# A nanobody against a clostridial DUF6673 protein

The target is a DUF6673 family protein from Clostridia, or possibly one domain of it. The site is mostly helical, with a few loop residues, and mixes hydrophobic and charged side chains.

Target sequence: MIINLNGVELDFDMTNVDFYEKYMENADDLDVAMNTELTDTEKEDYRKVVELFRDRCVAMKGFLDKLFGEGTGETVCGVKDDVEVCLDVYVAMCEGVAHDAQRLKKKFPGMNRAQRRAEKSK

Starting nanobody sequence: QVQLQESGGGLVQAGGSLRLSCAASAAGLKFDLMGWYRQAPGKERAAAAAALSDGTTRAADSVKGRFTISRDNAKNTVYLQMNSLKPEDTAVYYCAALKLGRSPEMYWGQGTQVTVSS

Computed backbone of the complex, before any changes:
Amino acid sequence: MIINLNGVELDFDMTNVDFYEKYMENADDLDVAMNTELTDTEKEDYRKVVELFRDRCVAMKGFLDKLFGEGTGETVCGVKDDVEVCLDVYVAMCEGVAHDAQRLKKKFPGMNRAQRRAEKSK
Amino acid sequence: QVQLQESGGGLVQAGGSLRLSCAASAAGLKFDLMGWYRQAPGKERAAAAAALSDGTTRAADSVKGRFTISRDNAKNTVYLQMNSLKPEDTAVYYCAALKLGRSPEMYWGQGTQVTVSS
């Protein structure tokens, strides 16, 4: 499915086995960076906060580079490490991926085997 | 099943304020991100503001400085304080909750209308 990230159209071809594998291999590192929580003590140290924000930007750009080729992260997120831009890109990507999963479920109703099996087994 | 319940929409004069609330269906469910999206007439749905569980927040440039998102993780509730409202802010506002990870899952509220009169 084509997902528009800051005006850049990227094909998240999730039914292609090679693309899906590449996505899954790299998704955990991005998730860790985006969902890391600092302790209350760490939040008081501006250096820890700066490191986290930079890590999020690097992870988002690196993920796009690994999936779509070197330079993609910079094209989508910009040259600067703007954590607000990188978070917006991350949310837009996750929304698109979640929507594609719902679209495929509607297009291929038989692929929802748990629902169909429960109904037929009654 | 996750259900999101928005409240706080309505009609307000330009320059006014509104506070939106959105609560998830069950206590104890955690979402990595909660946020607000809006869809103006004839336009695509767009992100307005989002909050991660660690307190990190994001707002679209068009609302930065006017909208403030906040979040109560214990209540699975997100709030949007909208100040200095403009007619351009008129839209249906959708609450969204996202579980991040390898296979992200997004849940949507039914939306609440915000109308800003001149």
């Amino acid at each position: 499915m084509i997902i528009n990230l800051n005006g850049v159209e990227l094909d998240f071809d999730m039914t292609n086995v090679d693309f899906y594998e590449k996505y899954m291999e790299n998704a955990d590192d991005l998730d860790v960076a985006m969902n890391t929580e600092l302790t209350d003590t760490e939040k008081e140290d501006y250096r820890k906060v700066v490191e986290l924000f930079r890590d999020r930007c690097v992870a988002m750009k690196g993920f796009l580079d690994k999936l779509f080729g070197e330079g993609t992260g910079e094209t989508v997120c910009g040259v600067k490490d703007d954590v607000e831009v990188c978070l917006d890109v991350y949310v837009a990507m996750c929304e698109g991926v979640a929507h594609d999963a719902q679209r495929l479920k509607k297009k291929f109703p038989g692929m929802n085997r748990a629902q169909r099996r429960a109904e037929k087994s009654k | 099943q996750v259900q999101l319940q928005e409240s706080g929409g309505g009609l307000v004069q330009a320059g006014g304020s509104l506070r939106l609330s959105c609560a998830a269906s069950a206590a104890g469910l955690k979402f990595d991100l909660m946020g607000w999206y809006r869809q103006a007439p004839g336009k695509e749905r767009a992100a307005a503001a989002a909050a991660l569980s660690d307190g990190t927040t994001r707002a679209a440039d068009s609302v930065k400085g006017r909208f403030t998102i906040s979040r109560d993780n214990a209540k699975n509730t997100v709030y949007l304080q909208m100040n200095s409202l403009k007619p351009e802010d008129t839209a249906v506002y959708y609450c969204a909750a996202l579980k991040l990870g390898r296979s992200p899952e997004m849940y949507w509220g039914q939306g609440t209308q915000v109308t800003v009169s001149s």

Numbering runs sequentially along each chain, without an antibody scheme. All structures and binding effects here are computed predictions, and none is measured. Each trial mutates the baseline, the best design so far. The starting design has no reliably modelled pose.

## CDR2 and CDR1

The first trial, S53E in CDR2, is predicted to be neutral, and the baseline stays. The nanobody finds no dependable placement with either residue, so contacts offer no explanation.

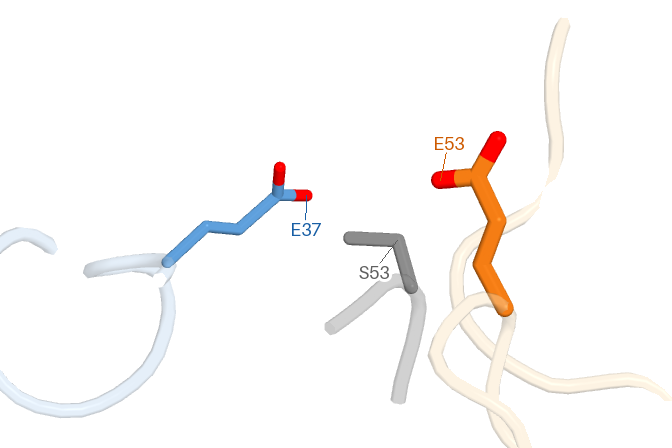
S53E with target E37, showing the old side chain in gray, the new in orange and the target's residues in blue. Throughout, dashed lines are the polar contacts of just the one model drawn; the discussion ignores those that don't recur across predictions.

D32Q in CDR1 is predicted to be tolerated, without gain, and is not kept. Removing the charge leaves the pose just as uncertain.

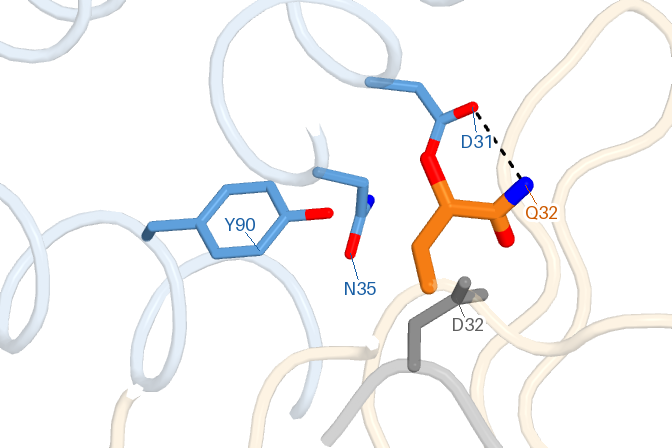
D32Q with target D31, N35 and Y90.

## CDR3 and CDR2 along the helices

R102K in CDR3 is predicted to be advantageous and becomes the baseline. A credible pose now appears: the lysine lies against target M24 and A27, forms a salt bridge with D28, and hydrogen bonds to Y23 through its backbone. Both residues are positive, so lysine's slimmer tip may matter, though there is no earlier pose to compare.

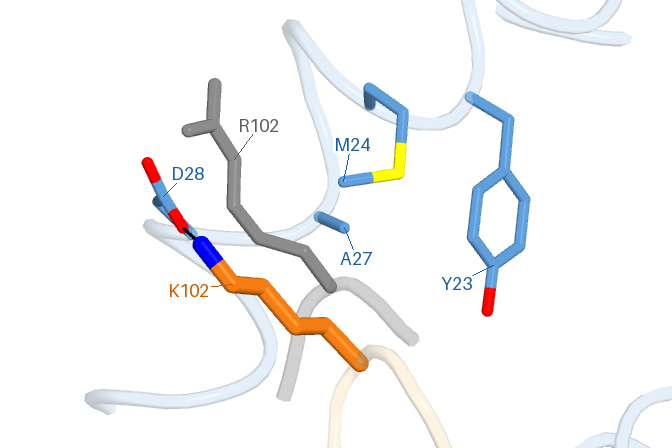
R102K with target Y23, M24, A27 and D28.

For T56F in CDR2, the prediction is neutral, so threonine stays. The ring reaches target L87, where threonine has no lasting partner, but this extra hydrophobic contact brings no evident benefit.

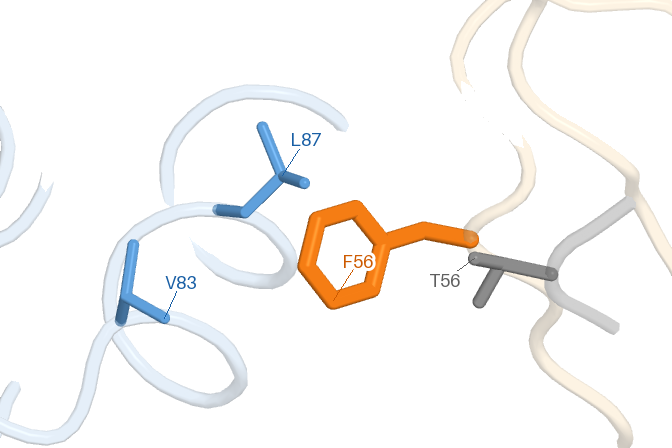
T56F with target V83 and L87.

L98H in CDR3 is predicted to be damaging and is dropped. Leucine rests on target C94 and E95, while histidine keeps only E95. The pose shifts, and binder L100 loses target V91. New contacts, including a salt bridge from binder K64 to target E84, do not compensate. A polar ring probably suits the surface around that cysteine less well than an aliphatic side chain.

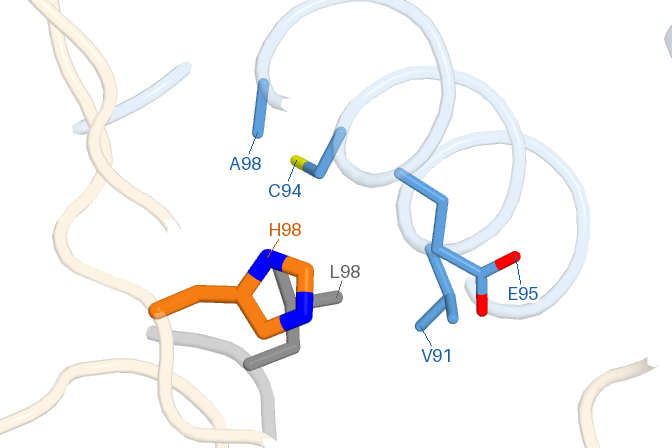
L98H with target V91, C94, E95 and A98.

L100F, also in CDR3, is predicted to be advantageous and is carried forward. Leucine touches target Y90, V91 and C94. In a shifted pose, phenylalanine nestles among Y23, A27, L30, D31, F63, M93 and C94, apparently filling a largely hydrophobic pocket between helices.

The shift brings binder L52 onto target Y90 and lets binder D32 hydrogen bond to target N35, albeit near the like-charged D31. It costs backbone hydrogen bonds from binder G101 and K102, and the contact of binder P104 with target C94.

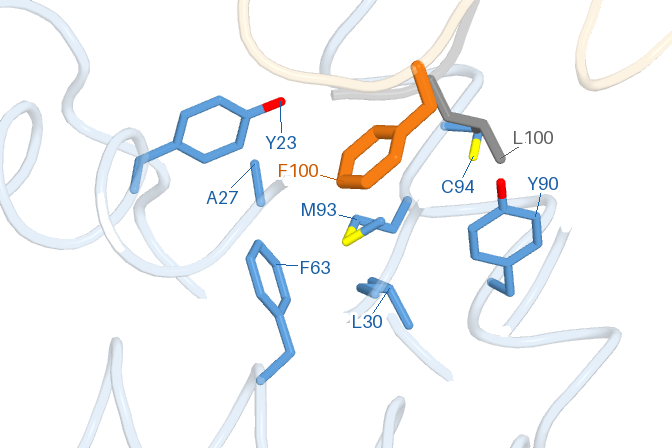
L100F, with the old binder laid onto the new pose, among target Y23, A27, L30, F63, Y90, M93 and C94.

## Charged surfaces beside CDR2 and CDR3

Predicted to be damaging, R58Y in CDR2 is set aside. Arginine lies along target E84 and L87 and forms salt bridges with E84 and D88. Tyrosine merely grazes D88, and binder L52, P104 and M106 also lose contacts. This acidic patch appears to need a positive partner.

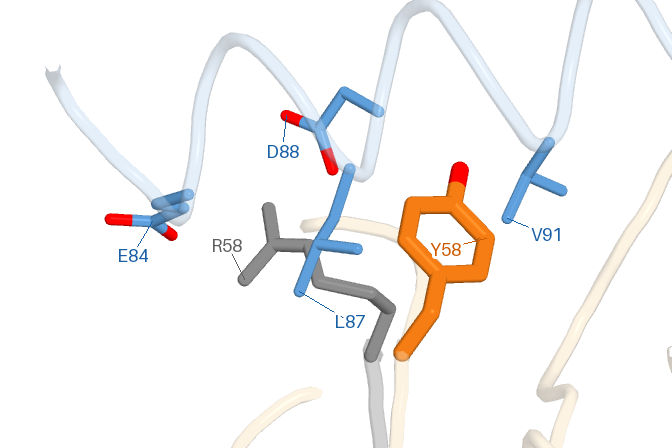
R58Y with target E84, L87, D88 and V91.

E105D in CDR3 is predicted to be advantageous and joins the baseline. Glutamate only brushes target A98 and N112, whereas aspartate hydrogen bonds to target Q102 and forms a salt bridge with target K105. The shorter side chain probably positions the same charge better, outweighing a lost backbone hydrogen bond from binder K102 to target Q115.

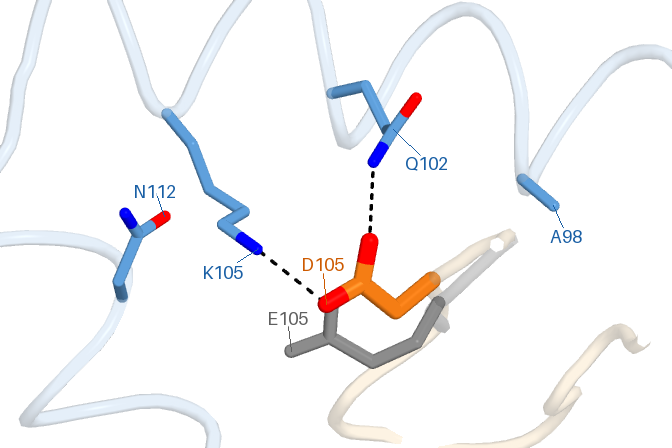
E105D with target A98, Q102, K105 and N112.

## The loops around the target's Y90 and N35

L52S in CDR2 is predicted to be strongly damaging, so leucine stays. Leucine leans on target Y90, while serine has no stable partner. The pose moves, and binder D32 and S53 lose their hydrogen bonds to target N35. Leucine's hydrophobic bulk seems to brace this side of the interface.

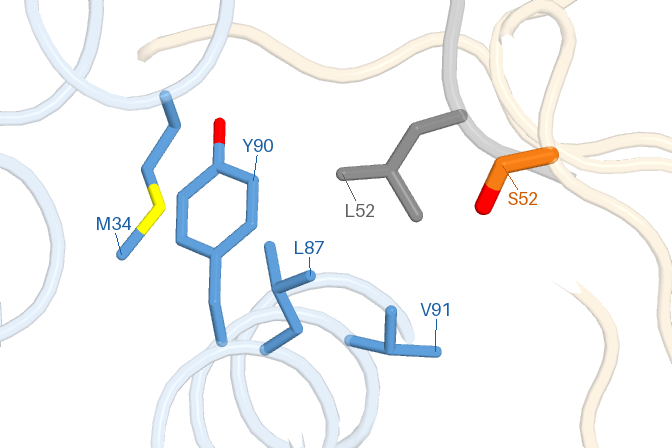
L52S with target M34, L87, Y90 and V91.

The prediction for K30I in CDR1 is severely damaging, and it is discarded. Neither residue holds a contact with the target, so direct interactions do not explain the result. The pose nevertheless shifts, parting binder L52, L98 and G101 from target Y90, A98 and Y23, respectively. An effect on loop shape is possible.

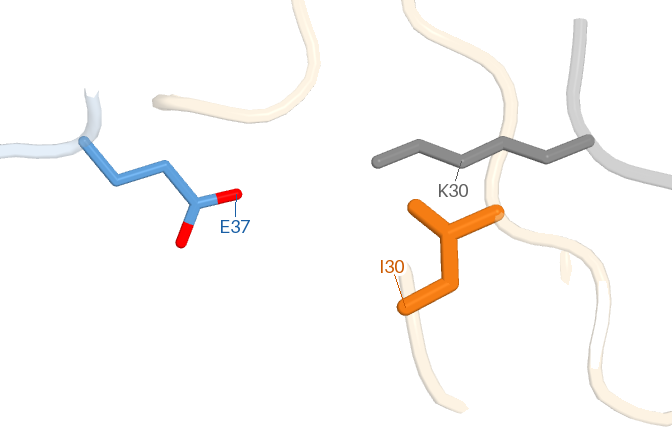
K30I with target E37.

The reversion F100L is predicted to be strongly damaging and is not kept. Leucine returns to target Y90, V91 and C94, giving up the ring's contacts with Y23, A27, L30, D31 and M93. Backbone hydrogen bonds from binder G101 and K102 form in the shifted pose, but binder D32 and L52 lose their partners. Filling the pocket appears to count for more.

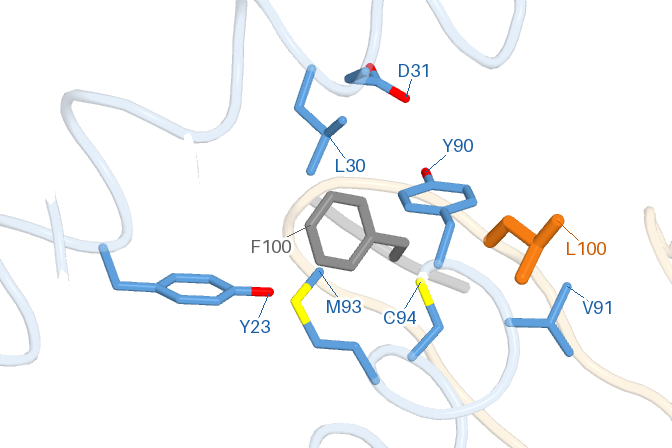
F100L with target Y23, L30, D31, Y90, V91, M93 and C94.

F100Y is predicted to be highly damaging, and phenylalanine remains. Tyrosine contacts only target Y90, V91 and C94, as leucine does, and the pose again moves at the expense of binder D32 and L52. An aromatic ring alone is therefore insufficient: the pocket probably lacks room or a polar partner for the hydroxyl.

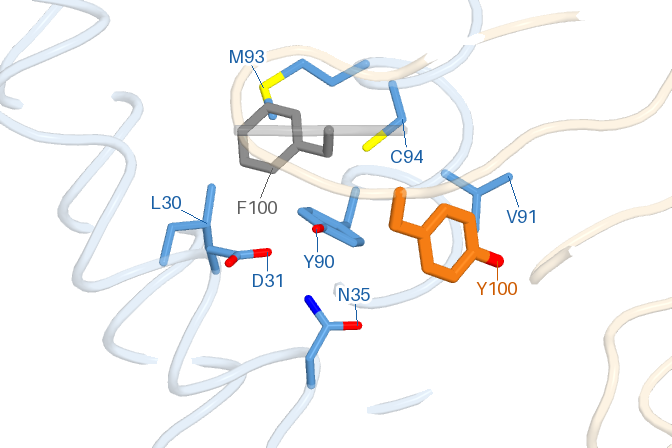
F100Y with target L30, D31, N35, Y90, V91, M93 and C94.

D32E in CDR1 is predicted to be damaging and is left behind. Aspartate sits near target D31 but hydrogen bonds to N35. The longer glutamate loses that bond and presses against D31, presumably keeping the repulsion without the compensation. The earlier neutral D32Q, tested without a settled pose, says little about this geometry.

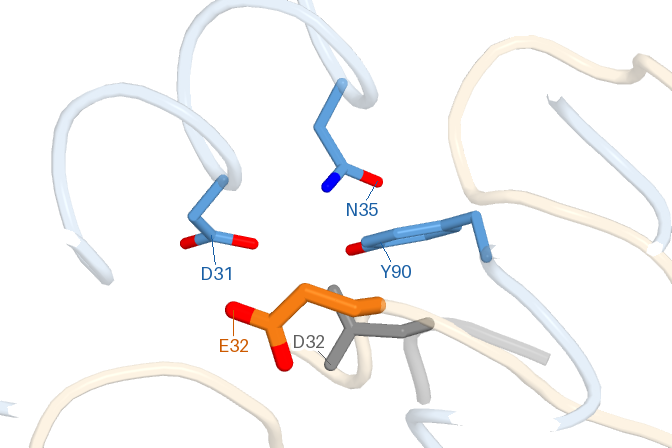
D32E with target D31, N35 and Y90.

## CDR3 and the target's C-terminal helices

For M106F, the predicted effect is strongly damaging, so methionine stays. It lies across target A98, H99 and Q102, with a backbone hydrogen bond to the last of these. Phenylalanine retains A98 and H99 but loses both interactions with Q102. A rigid ring may follow this surface less well than a flexible chain.

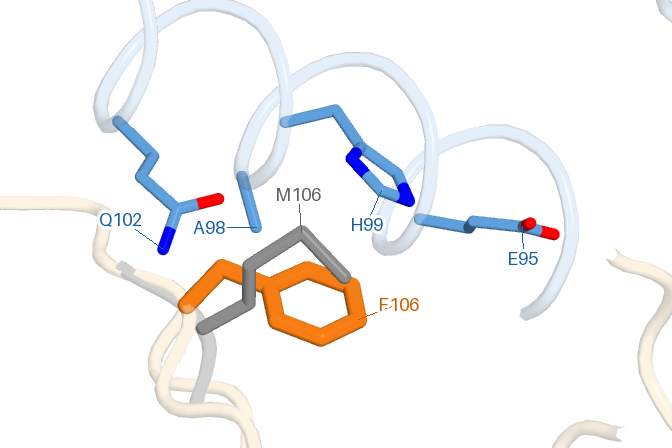
M106F with target E95, A98, H99 and Q102.

S103D is predicted to be advantageous and enters the baseline. Serine touches target Q115 and R116 and makes a backbone hydrogen bond to E119. Aspartate gives up that bond but contacts all of these residues and adds a salt bridge to target K105, the likely source of the gain. Elsewhere, binder A50 now meets target V91.

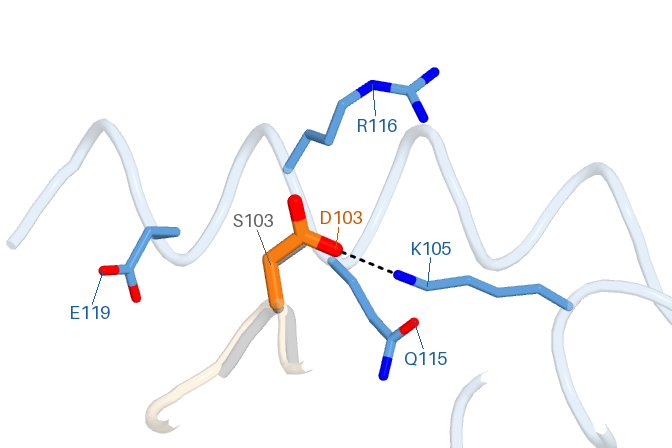
S103D with target K105, Q115, R116 and E119.

M106A is predicted to be damaging and is not adopted. Alanine keeps the backbone hydrogen bond to target Q102 but loses methionine's packing, and binder K102 and D103 shed contacts near the target's C-terminus. Taken with M106F, this suggests that the position needs both reach and flexibility.

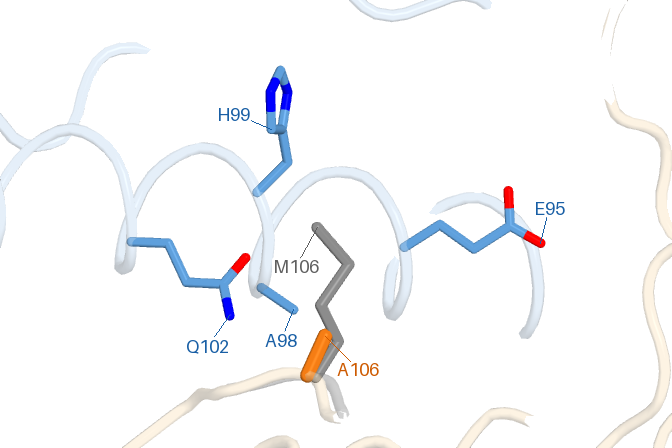
M106A with target E95, A98, H99 and Q102.

## The assembled interface

The best design carries L100F/R102K/S103D/E105D, all in CDR3. It is predicted to be greatly improved over the start, and its interface is modelled with confidence.

Final nanobody sequence: QVQLQESGGGLVQAGGSLRLSCAASAAGLKFDLMGWYRQAPGKERAAAAAALSDGTTRAADSVKGRFTISRDNAKNTVYLQMNSLKPEDTAVYYCAALKFGKDPDMYWGQGTQVTVSS

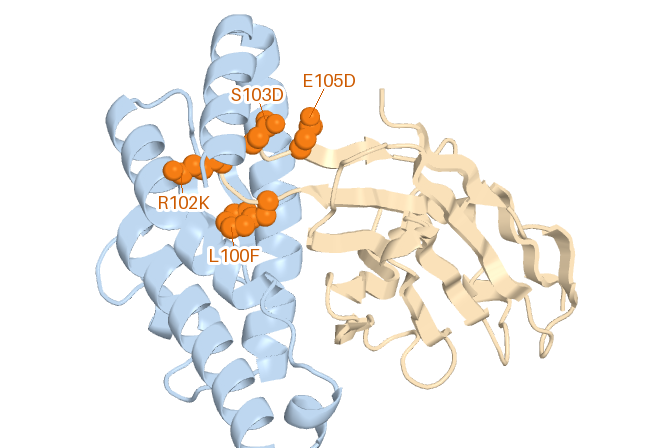
The final complex, with the target in pale blue, the binder in pale orange and the side chains that differ from the start as orange spheres.

The predictions favor a hydrophobic core centred on binder F100, in the pocket lined by target Y23, L30, F63 and M93. Binder L52 supports it against target Y90, L98 against C94, and the flexible M106 across A98, H99 and Q102.

Around this core, they favor matched charges: binder R58 for target E84 and D88, binder K102 for target D28, and aspartates at binder 103 and 105 for target K105. The short binder D32 suits a hydrogen bond to target N35, and binder K30 is best retained despite having no steady contact.

The predictions argue against leucine or tyrosine at binder position 100, serine at 52, histidine at 98, tyrosine at 58, isoleucine at 30, glutamate at 32, and either phenylalanine or alanine at 106.